Interviewer: A tryptophan sits on a strand of our target, an 8-oxo-dGTP diphosphatase from Desulfonatronovibrio, with another close by, and a helical minibinder of 63 residues is modelled against them.

The target sequence is: MEWIKVAAGIVVKESLVLIVKRPPGKTLAGFWEFPGGKAEPGESVENALKRELQEEISIKPVDFWLWTSIKKSYDHINAHVHFFIVNSFEGQVHSREKQELIWIHPADINEKDFLPADREILKKVVHIL

The starting binder is: MTFDELVAEAQKHDPEEQLEMMRRFYRENKDEDPRLARRVKRRILRFFHQNGGSFDEFLEFLQ

The two are predicted to dock like this:
């Protein structure tokens, strides 16, 4: 069974975290998630994080570290998602891919609107912000 | 004291003392400077992660 490497960023500003809405056409479209994406062949998850945050929301992570990872399966897709805590970044957050973005206190996120496989991580994030 | 100064001072000590210094700083500043306190909390989490500690142990440590 092959696991697709995915990088996700828990991008922190004050007591808020940045979340993005999954676009139409993707599995589980309409759910909220942390920004990120699949690593390219030969790309480390750290480099994937840097690239995806620049491409999606125009930031360069500065003080960040790999916190935890989860393996999740949907139908025929197996993802190994690596969650980074991003304490600081350069640039101004804006959507480069026309997705919805919000800064929100983690406790205010309606869990039922958040990507089901990542809700365990969301619950922990409430305690670290 | 700034976050960077705290980290630099704590790193002069063994891991157990390092954690206790950061916890004391967190407790002393969480009401006065919540932004700094939250940053210190995330540093404590990183320390637990690097040393094989569980998330539940981290939560208990902060209580």
């Amino acid at each position: 069974m092959e696991w697709i490497k995915v990088a996700a960023g828990i991008v922190v500003k004050e007591s808020l975290v940045l979340i993005v809405k999954r676009p139409p056409g993707k599995t589980l479209a309409g759910f909220w998630e942390f920004p990120g994406g699949k690593a390219e062949p030969g790309e480390s998850v750290e480099n994937a994080l840097k690239r995806e945050l620049q491409e999606e929301i125009s930031i360069k992570p500065v003080d960040f570290w790999l916190w935890t990872s989860i393996k999740k399966s949907y139908d025929h897709i197996n993802a190994h998602v690596h969650f980074f805590i991003v304490n600081s970044f350069e640039g101004q957050v804006h959507s480069r891919e026309k997705q919805e973005l919000i800064w929100i206190h983690p406790a205010d996120i309606n869990e039922k609107d958040f990507l089901p496989a990542d809700r365990e991580i969301l619950k922990k994030v409430v305690h670290i912000l | 004291m700034t976050f960077d100064e705290l980290v630099a001072e704590a790193q002069k000590h063994d891991p157990e003392e390092q954690l206790e210094m950061m916890r004391r700083f967190y407790r002393e500043n969480k009401d006065e400077d919540p932004r700094l306190a939250r940053r210190v909390k995330r540093r404590i989490l990183r320390f637990f992660h690097q040393n094989g500690g569980s998330f539940d142990e981290f939560l208990e440590f902060l209580q």

How do they meet?

Designer: The binder's third helix runs past target Glu14, Asp63 and the tryptophans, Trp65 and Trp67. Its fourth helix meets a target helix carrying Lys124, His127 and Ile128. Every structure and outcome here comes from prediction, and none from measurement. Each variant is compared with the reference, meaning the best design so far.

Interviewer: What happens with H49V? Binder His49 lies against target Trp65 and hydrogen bonds to the backbone of Trp67.

Designer: The calculation favors it, and it becomes the reference. Val49 gives up the hydrogen bond but touches both tryptophans, and binder Arg42 now reaches target Leu129. A compact nonpolar side chain probably suits these aromatic rings better than a polar one.

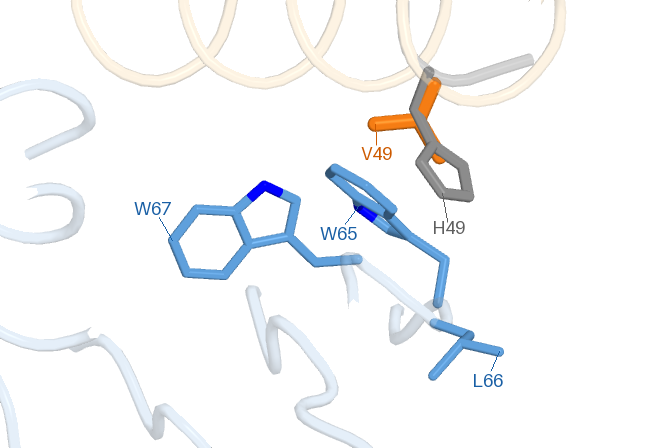
H49V is shown beside target Trp65, Leu66 and Trp67, with the old side chain gray, the new one orange and target residues blue. Dashes in these pictures mark polar contacts in a single prediction; some don't hold up in repeat predictions, and the text doesn't count them.

Interviewer: And R35L, where binder Arg35 forms a salt bridge with target Glu14?

Designer: That is a predicted gain, and it is carried forward. Leu35 rests against target Glu14 and Ser15, while binder Arg38 leaves Ser15 and binder Lys41 loses its hydrogen bond to the backbone of target Leu129. Salt bridges open to water often contribute little, so fitting against this loop may matter more than pairing charges.

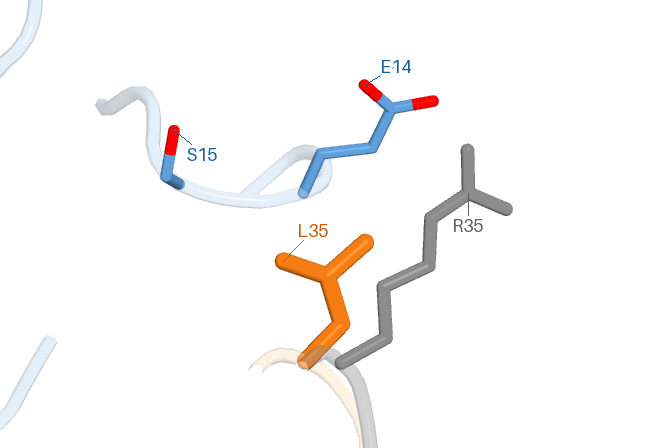
R35L is shown with target Glu14 and Ser15.

Interviewer: Take F3V, R38K, V49I and F55L together. Binder Phe3 grazes target Asp63, Arg38 touches target Leu129, Val49 meets the tryptophans, and Phe55 nestles among target Trp67, Lys124, His127 and Ile128.

Designer: This variant is far inferior by the score and is dropped. It has no reliable placement on the target, so contacts cannot explain the result. Even fairly conservative substitutions can be costly in combination.

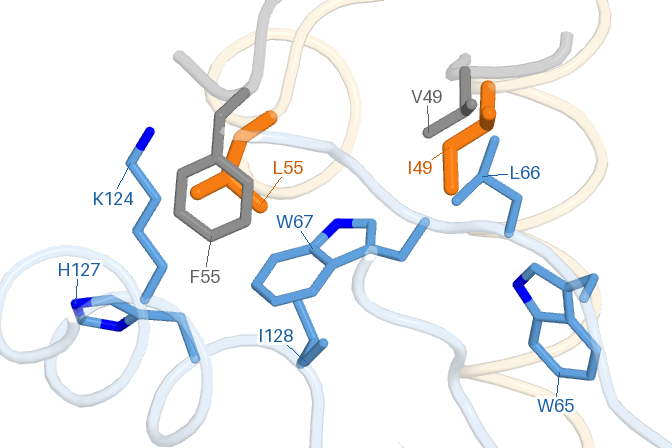
F55L and V49I appear with target Trp65, Trp67, Lys124, His127 and Ile128.

Interviewer: What about L45V alone? Binder Leu45 touches target Trp65, Trp67 and Ile128.

Designer: Predicted affinity is much lower, so leucine stays. Val45 keeps Trp65 and Ile128 but misses Trp67. Binder Val49 also loses Trp65, and binder Arg42 loses Ile128. The salt bridge to target Asp63 passes from binder Arg39 to Arg46, and Lys41 regains its lost backbone bond. Valine, a carbon shorter, seems unable to span the space between the target's strand and helix.

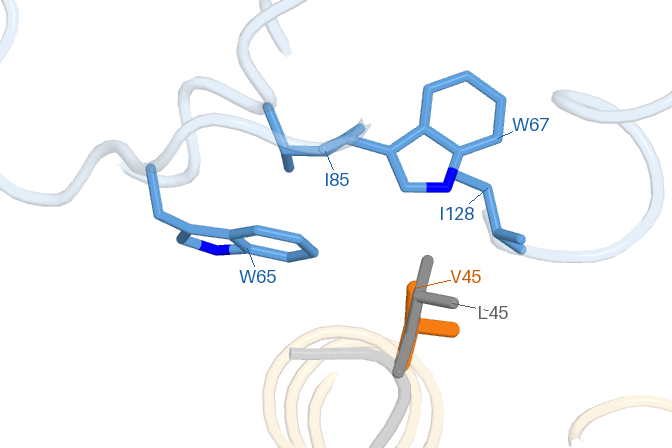
L45V is drawn among target Trp65, Trp67, Ile85 and Ile128.

Interviewer: How do R38K and R42V fare? Both binder arginines touch target Leu129, and Arg42 also contacts target Ile128 and hydrogen bonds to Asn87.

Designer: The pair underperforms in silico and is set aside. Lys38 keeps Leu129 and bonds to its backbone, Val42 only skims the surface, and target Asp63 again trades binder Arg39 for Arg46. Reduced packing at position 42 might contribute, but neither substitution is tested alone.

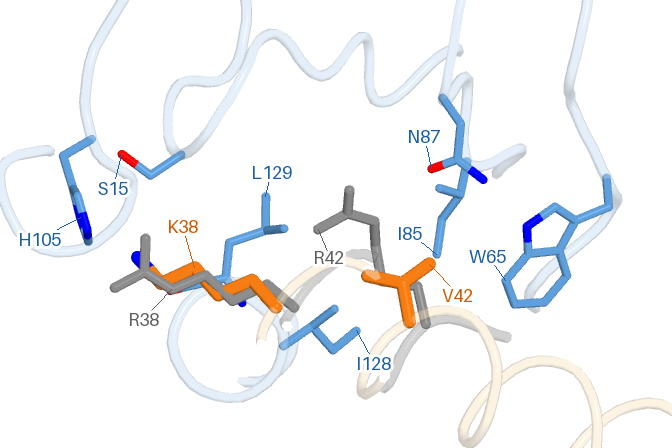
R42V and R38K are shown with target residues including Ser15, Asn87, Ile128 and Leu129.

Interviewer: Consider E9L, R24K, R38I and R43E. Of these binder residues, only Arg38 has a steady partner, target Leu129.

Designer: The set is superior by the score, and all four enter the reference. Ile38 still touches Leu129, and the others still make no steady contact. Binder Arg42 adds target Val12, and binder Arg46 gains a salt bridge with target Asp63. Isoleucine is a plausible neighbor for a leucine, though the credit cannot be divided.

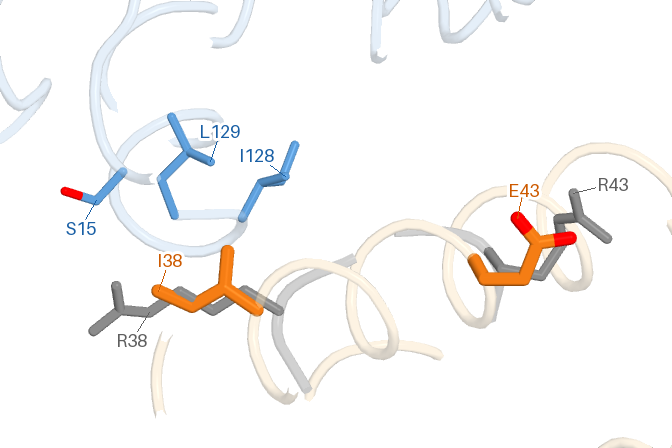
R38I and R43E appear with target Ser15, Ile128 and Leu129.

Interviewer: What of R39A, K41R, R42Q and R46H? Binder Arg39 and Arg46 pair with target Asp63, and Arg46 also leans on Trp65. Binder Lys41 bonds to the backbone of target His127 and touches Ile128, while Arg42 meets target Val12, Asn87, Ile128 and Leu129.

Designer: They bring a large predicted loss, and the reference stands. No dependable bound arrangement emerges. Removing both partners of Asp63 along with so much positive charge may be responsible, but that is only an inference.

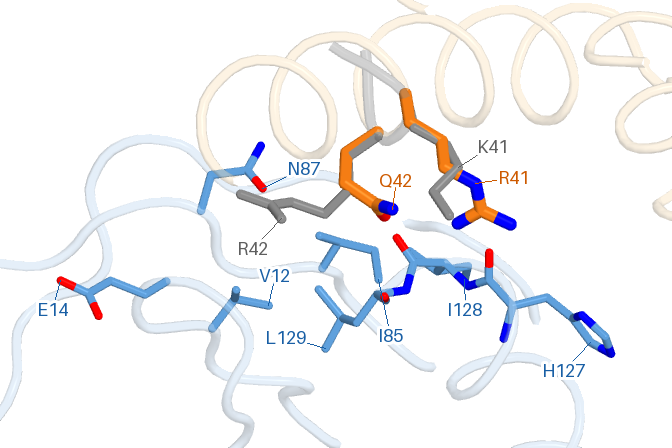
R42Q and K41R are laid onto the earlier design's pose, near target Val12, Asn87, His127, Ile128 and Leu129.

Interviewer: And I38L, R46N, V49A and F55Y? Binder Ile38 touches target Leu129, Arg46 meets target Asp63 and Trp65, Val49 covers the tryptophans, and Phe55 links Trp67 to the target helix.

Designer: The calculation strongly disfavors this variant and cannot place it with confidence, so nothing is kept. Smaller side chains over the tryptophans could hurt, as could a hydroxyl in a largely nonpolar spot, but the effects are entangled.

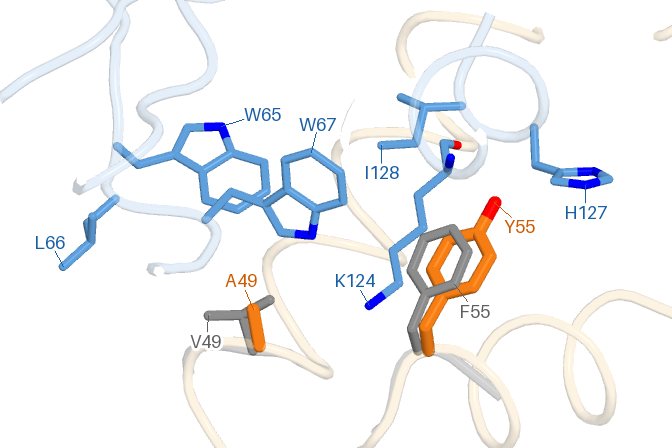
F55Y and V49A are overlaid on the earlier design's pose, with target Trp65, Trp67, Lys124, His127 and Ile128.

Interviewer: Another variant carries R39L, K41Q, R46E and F55A. These replace the binder's arginines at target Asp63, its lysine at His127 and Ile128, and its ring between Trp67 and the target helix.

Designer: It underperforms badly in silico and is discarded. With no convincing pose, I can only suggest causes: Glu46 may repel target Asp63, and alanine would leave most of the ring's space empty.

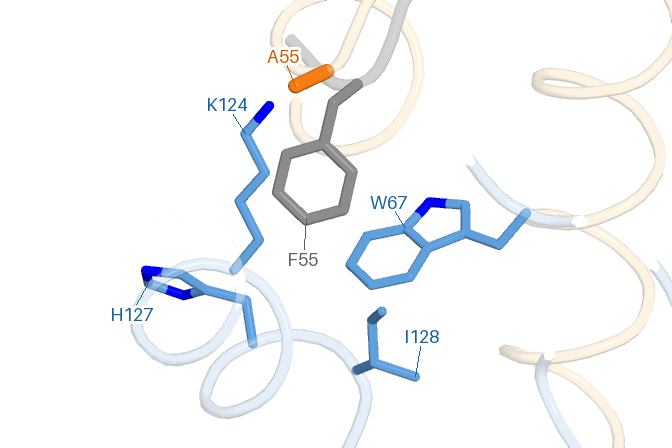
F55A is placed on the earlier design's pose among target Trp67, Lys124, His127 and Ile128.

Interviewer: What about R42Q with F55H? Binder Arg42 bonds to target Asn87 and touches Val12, Ile128 and Leu129, and binder Phe55 has the same partners as before.

Designer: Predicted affinity is far lower, so the reference holds. Gln42 keeps the hydrogen bond but none of the packing, and His55 touches only target Lys124. Target Ser15 switches from binder Leu35 to Ile38, and binder Lys41 bonds to the Leu129 backbone. I suspect the smaller, more polar ring is a poor match for Trp67 and Ile128, though Gln42 may share the blame.

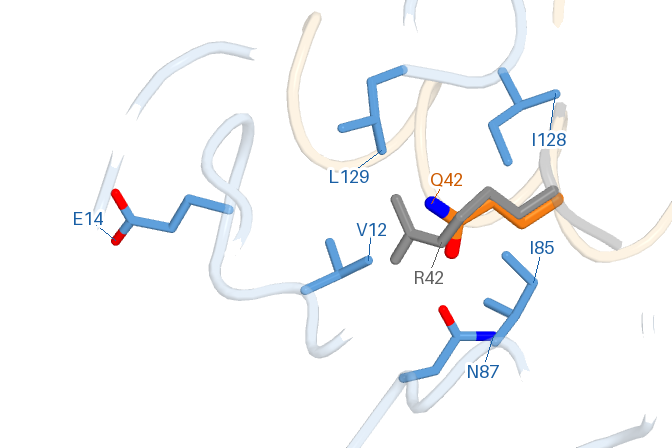
R42Q is shown with target Val12, Glu14, Ile85, Asn87, Ile128 and Leu129.

Interviewer: And S54T? Binder Ser54 is in a loop, with no lasting target contact.

Designer: The prediction is about unchanged, and serine stays. Thr54 finds no steady partner either, which probably explains why the extra methyl group matters so little.

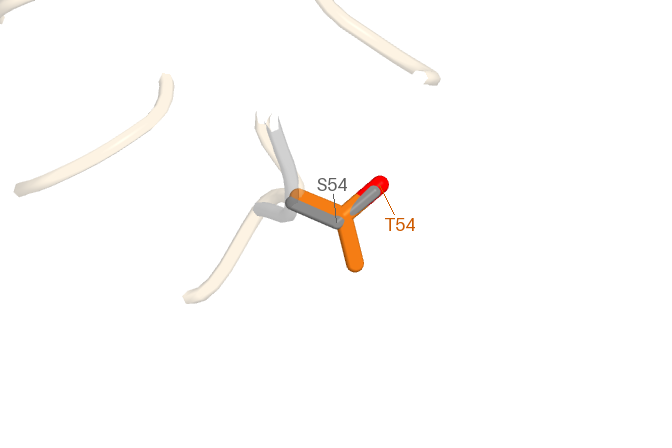
S54T is shown with no target residue near enough to draw.

Interviewer: How about L35W and V49R? Binder Leu35 lies on target Glu14 and Ser15, and Val49 on the tryptophans.

Designer: That is a large predicted loss, and neither is kept. The binder's position becomes uncertain. Both side chains grow considerably, and arginine brings a charge to an aromatic patch, so either could disrupt the fit.

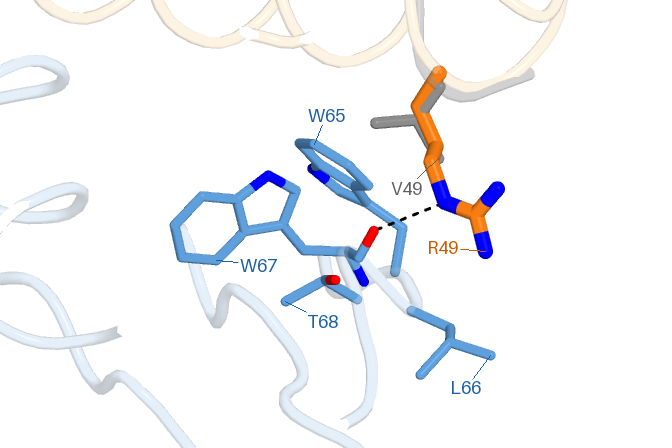
V49R appears beside target Trp65, Leu66, Trp67 and Thr68.

Interviewer: What does R46K do? Binder Arg46 pairs with target Asp63 and rests on Trp65.

Designer: It comes out roughly level in silico, and the reference keeps arginine. Lys46 retains Trp65 without the salt bridge. That suggests this bridge is dispensable, at least while binder Arg39 also pairs with Asp63.

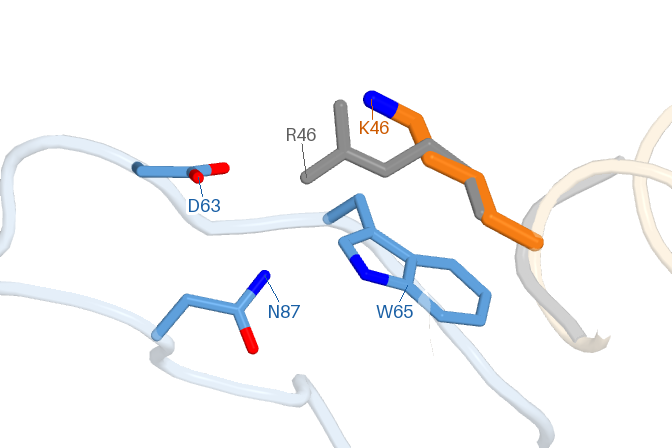
R46K is drawn with target Asp63, Trp65 and Asn87.

Interviewer: Take D4E with R42I. Binder Asp4 has no steady target contact, while Arg42 bonds to target Asn87 and touches Val12, Ile128 and Leu129.

Designer: This variant outperforms the reference in silico and replaces it. Glu4 has no steady partner, Ile42 only brushes the arginine's former partners plus target Trp65 and Ile85, and binder Ile38 gains target Ser15. The Asn87 hydrogen bond is evidently not required. The contacts do not really explain the gain, since Val42 made similarly faint contact in a disfavored variant.

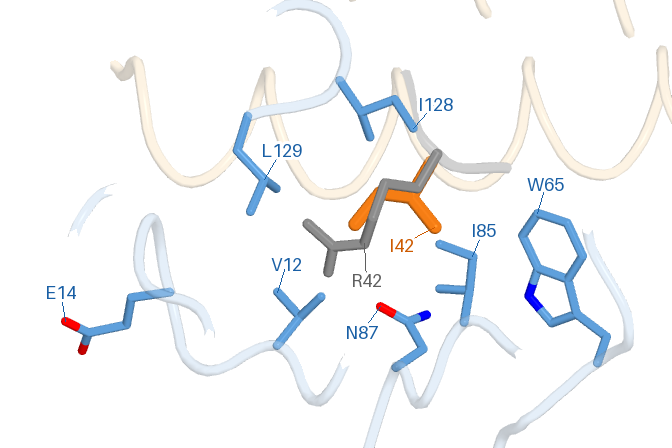
R42I is shown among target Val12, Trp65, Ile85, Asn87, Ile128 and Leu129.

Interviewer: And K30L? Lys30, on the binder's second helix, has no regular contact with the target.

Designer: Predicted affinity is much the same, so lysine remains. Leu30 does not engage the target either, and the interface is presumably indifferent to the swap.

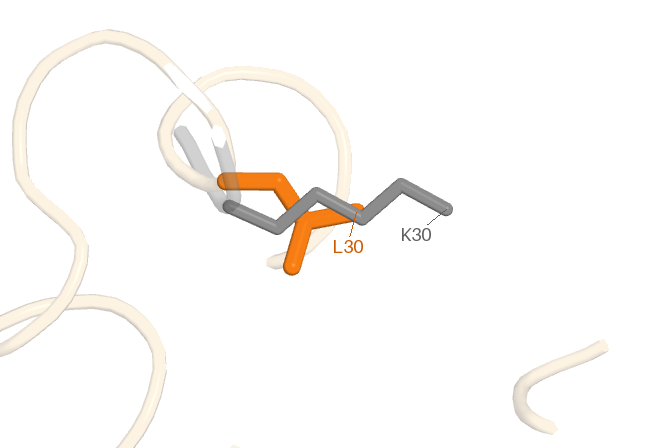
K30L appears without target residues, as none is close enough to draw.

Interviewer: What about F55M and L59V? Binder Phe55 touches target Trp67, Lys124, His127 and Ile128, and binder Leu59 touches His127.

Designer: The pair is inferior by the score and is not adopted. Met55 loses His127 but keeps the rest, Val59 still reaches His127, and binder Ile38 loses target Leu129. Flexible methionine may only partly replace a flat ring, though the shorter valine could also contribute.

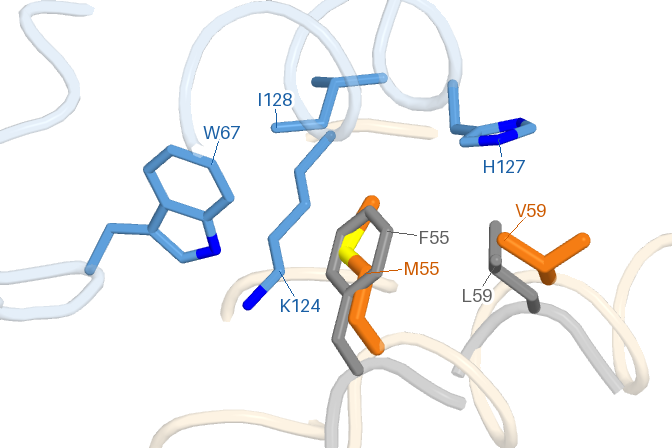
F55M and L59V are shown with target Trp67, Lys124, His127 and Ile128.

Interviewer: Which design is best overall?

Designer: The one carrying D4E, E9L, R24K, R35L, R38I, R42I, R43E and H49V. The calculation favors it by far over the start, and its interface is confidently predicted.

Its sequence is: MTFEELVALAQKHDPEEQLEMMRKFYRENKDEDPLLAIRVKIEILRFFVQNGGSFDEFLEFLQ

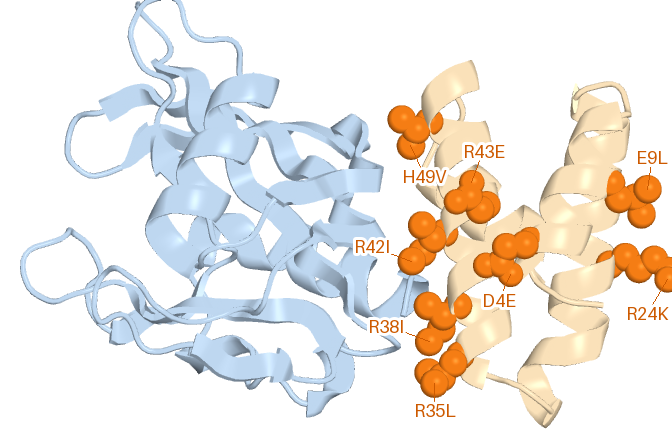
The whole final complex is shown with the target pale blue, the binder pale orange and the side chains that differ from the start as orange spheres.

Interviewer: So what does this target want from a binder?

Designer: The predictions favor well-fitted nonpolar side chains over target Trp65, Trp67 and Ile128. On the binder, that means the reach of leucine at 45 and a compact valine at 49, both supported by single substitutions. Phenylalanine at 55 also appears important, although it is only ever replaced alongside other residues. Toward the target's loops, leucine is favored over arginine at 35, and isoleucines at 38 and 42 belong to favored combinations.

Around that center, binder Lys41 and Leu59 meet target His127, and either arginine or lysine at 46 can lie on Trp65. Binder Glu43 ends up near the like charge of target Asp63, so its presence is no evidence that it helps. The predictions argue against shortening Leu45 and, more tentatively, against a small or polar residue at 55, a large charged one at 49, or removing both partners of Asp63 at once.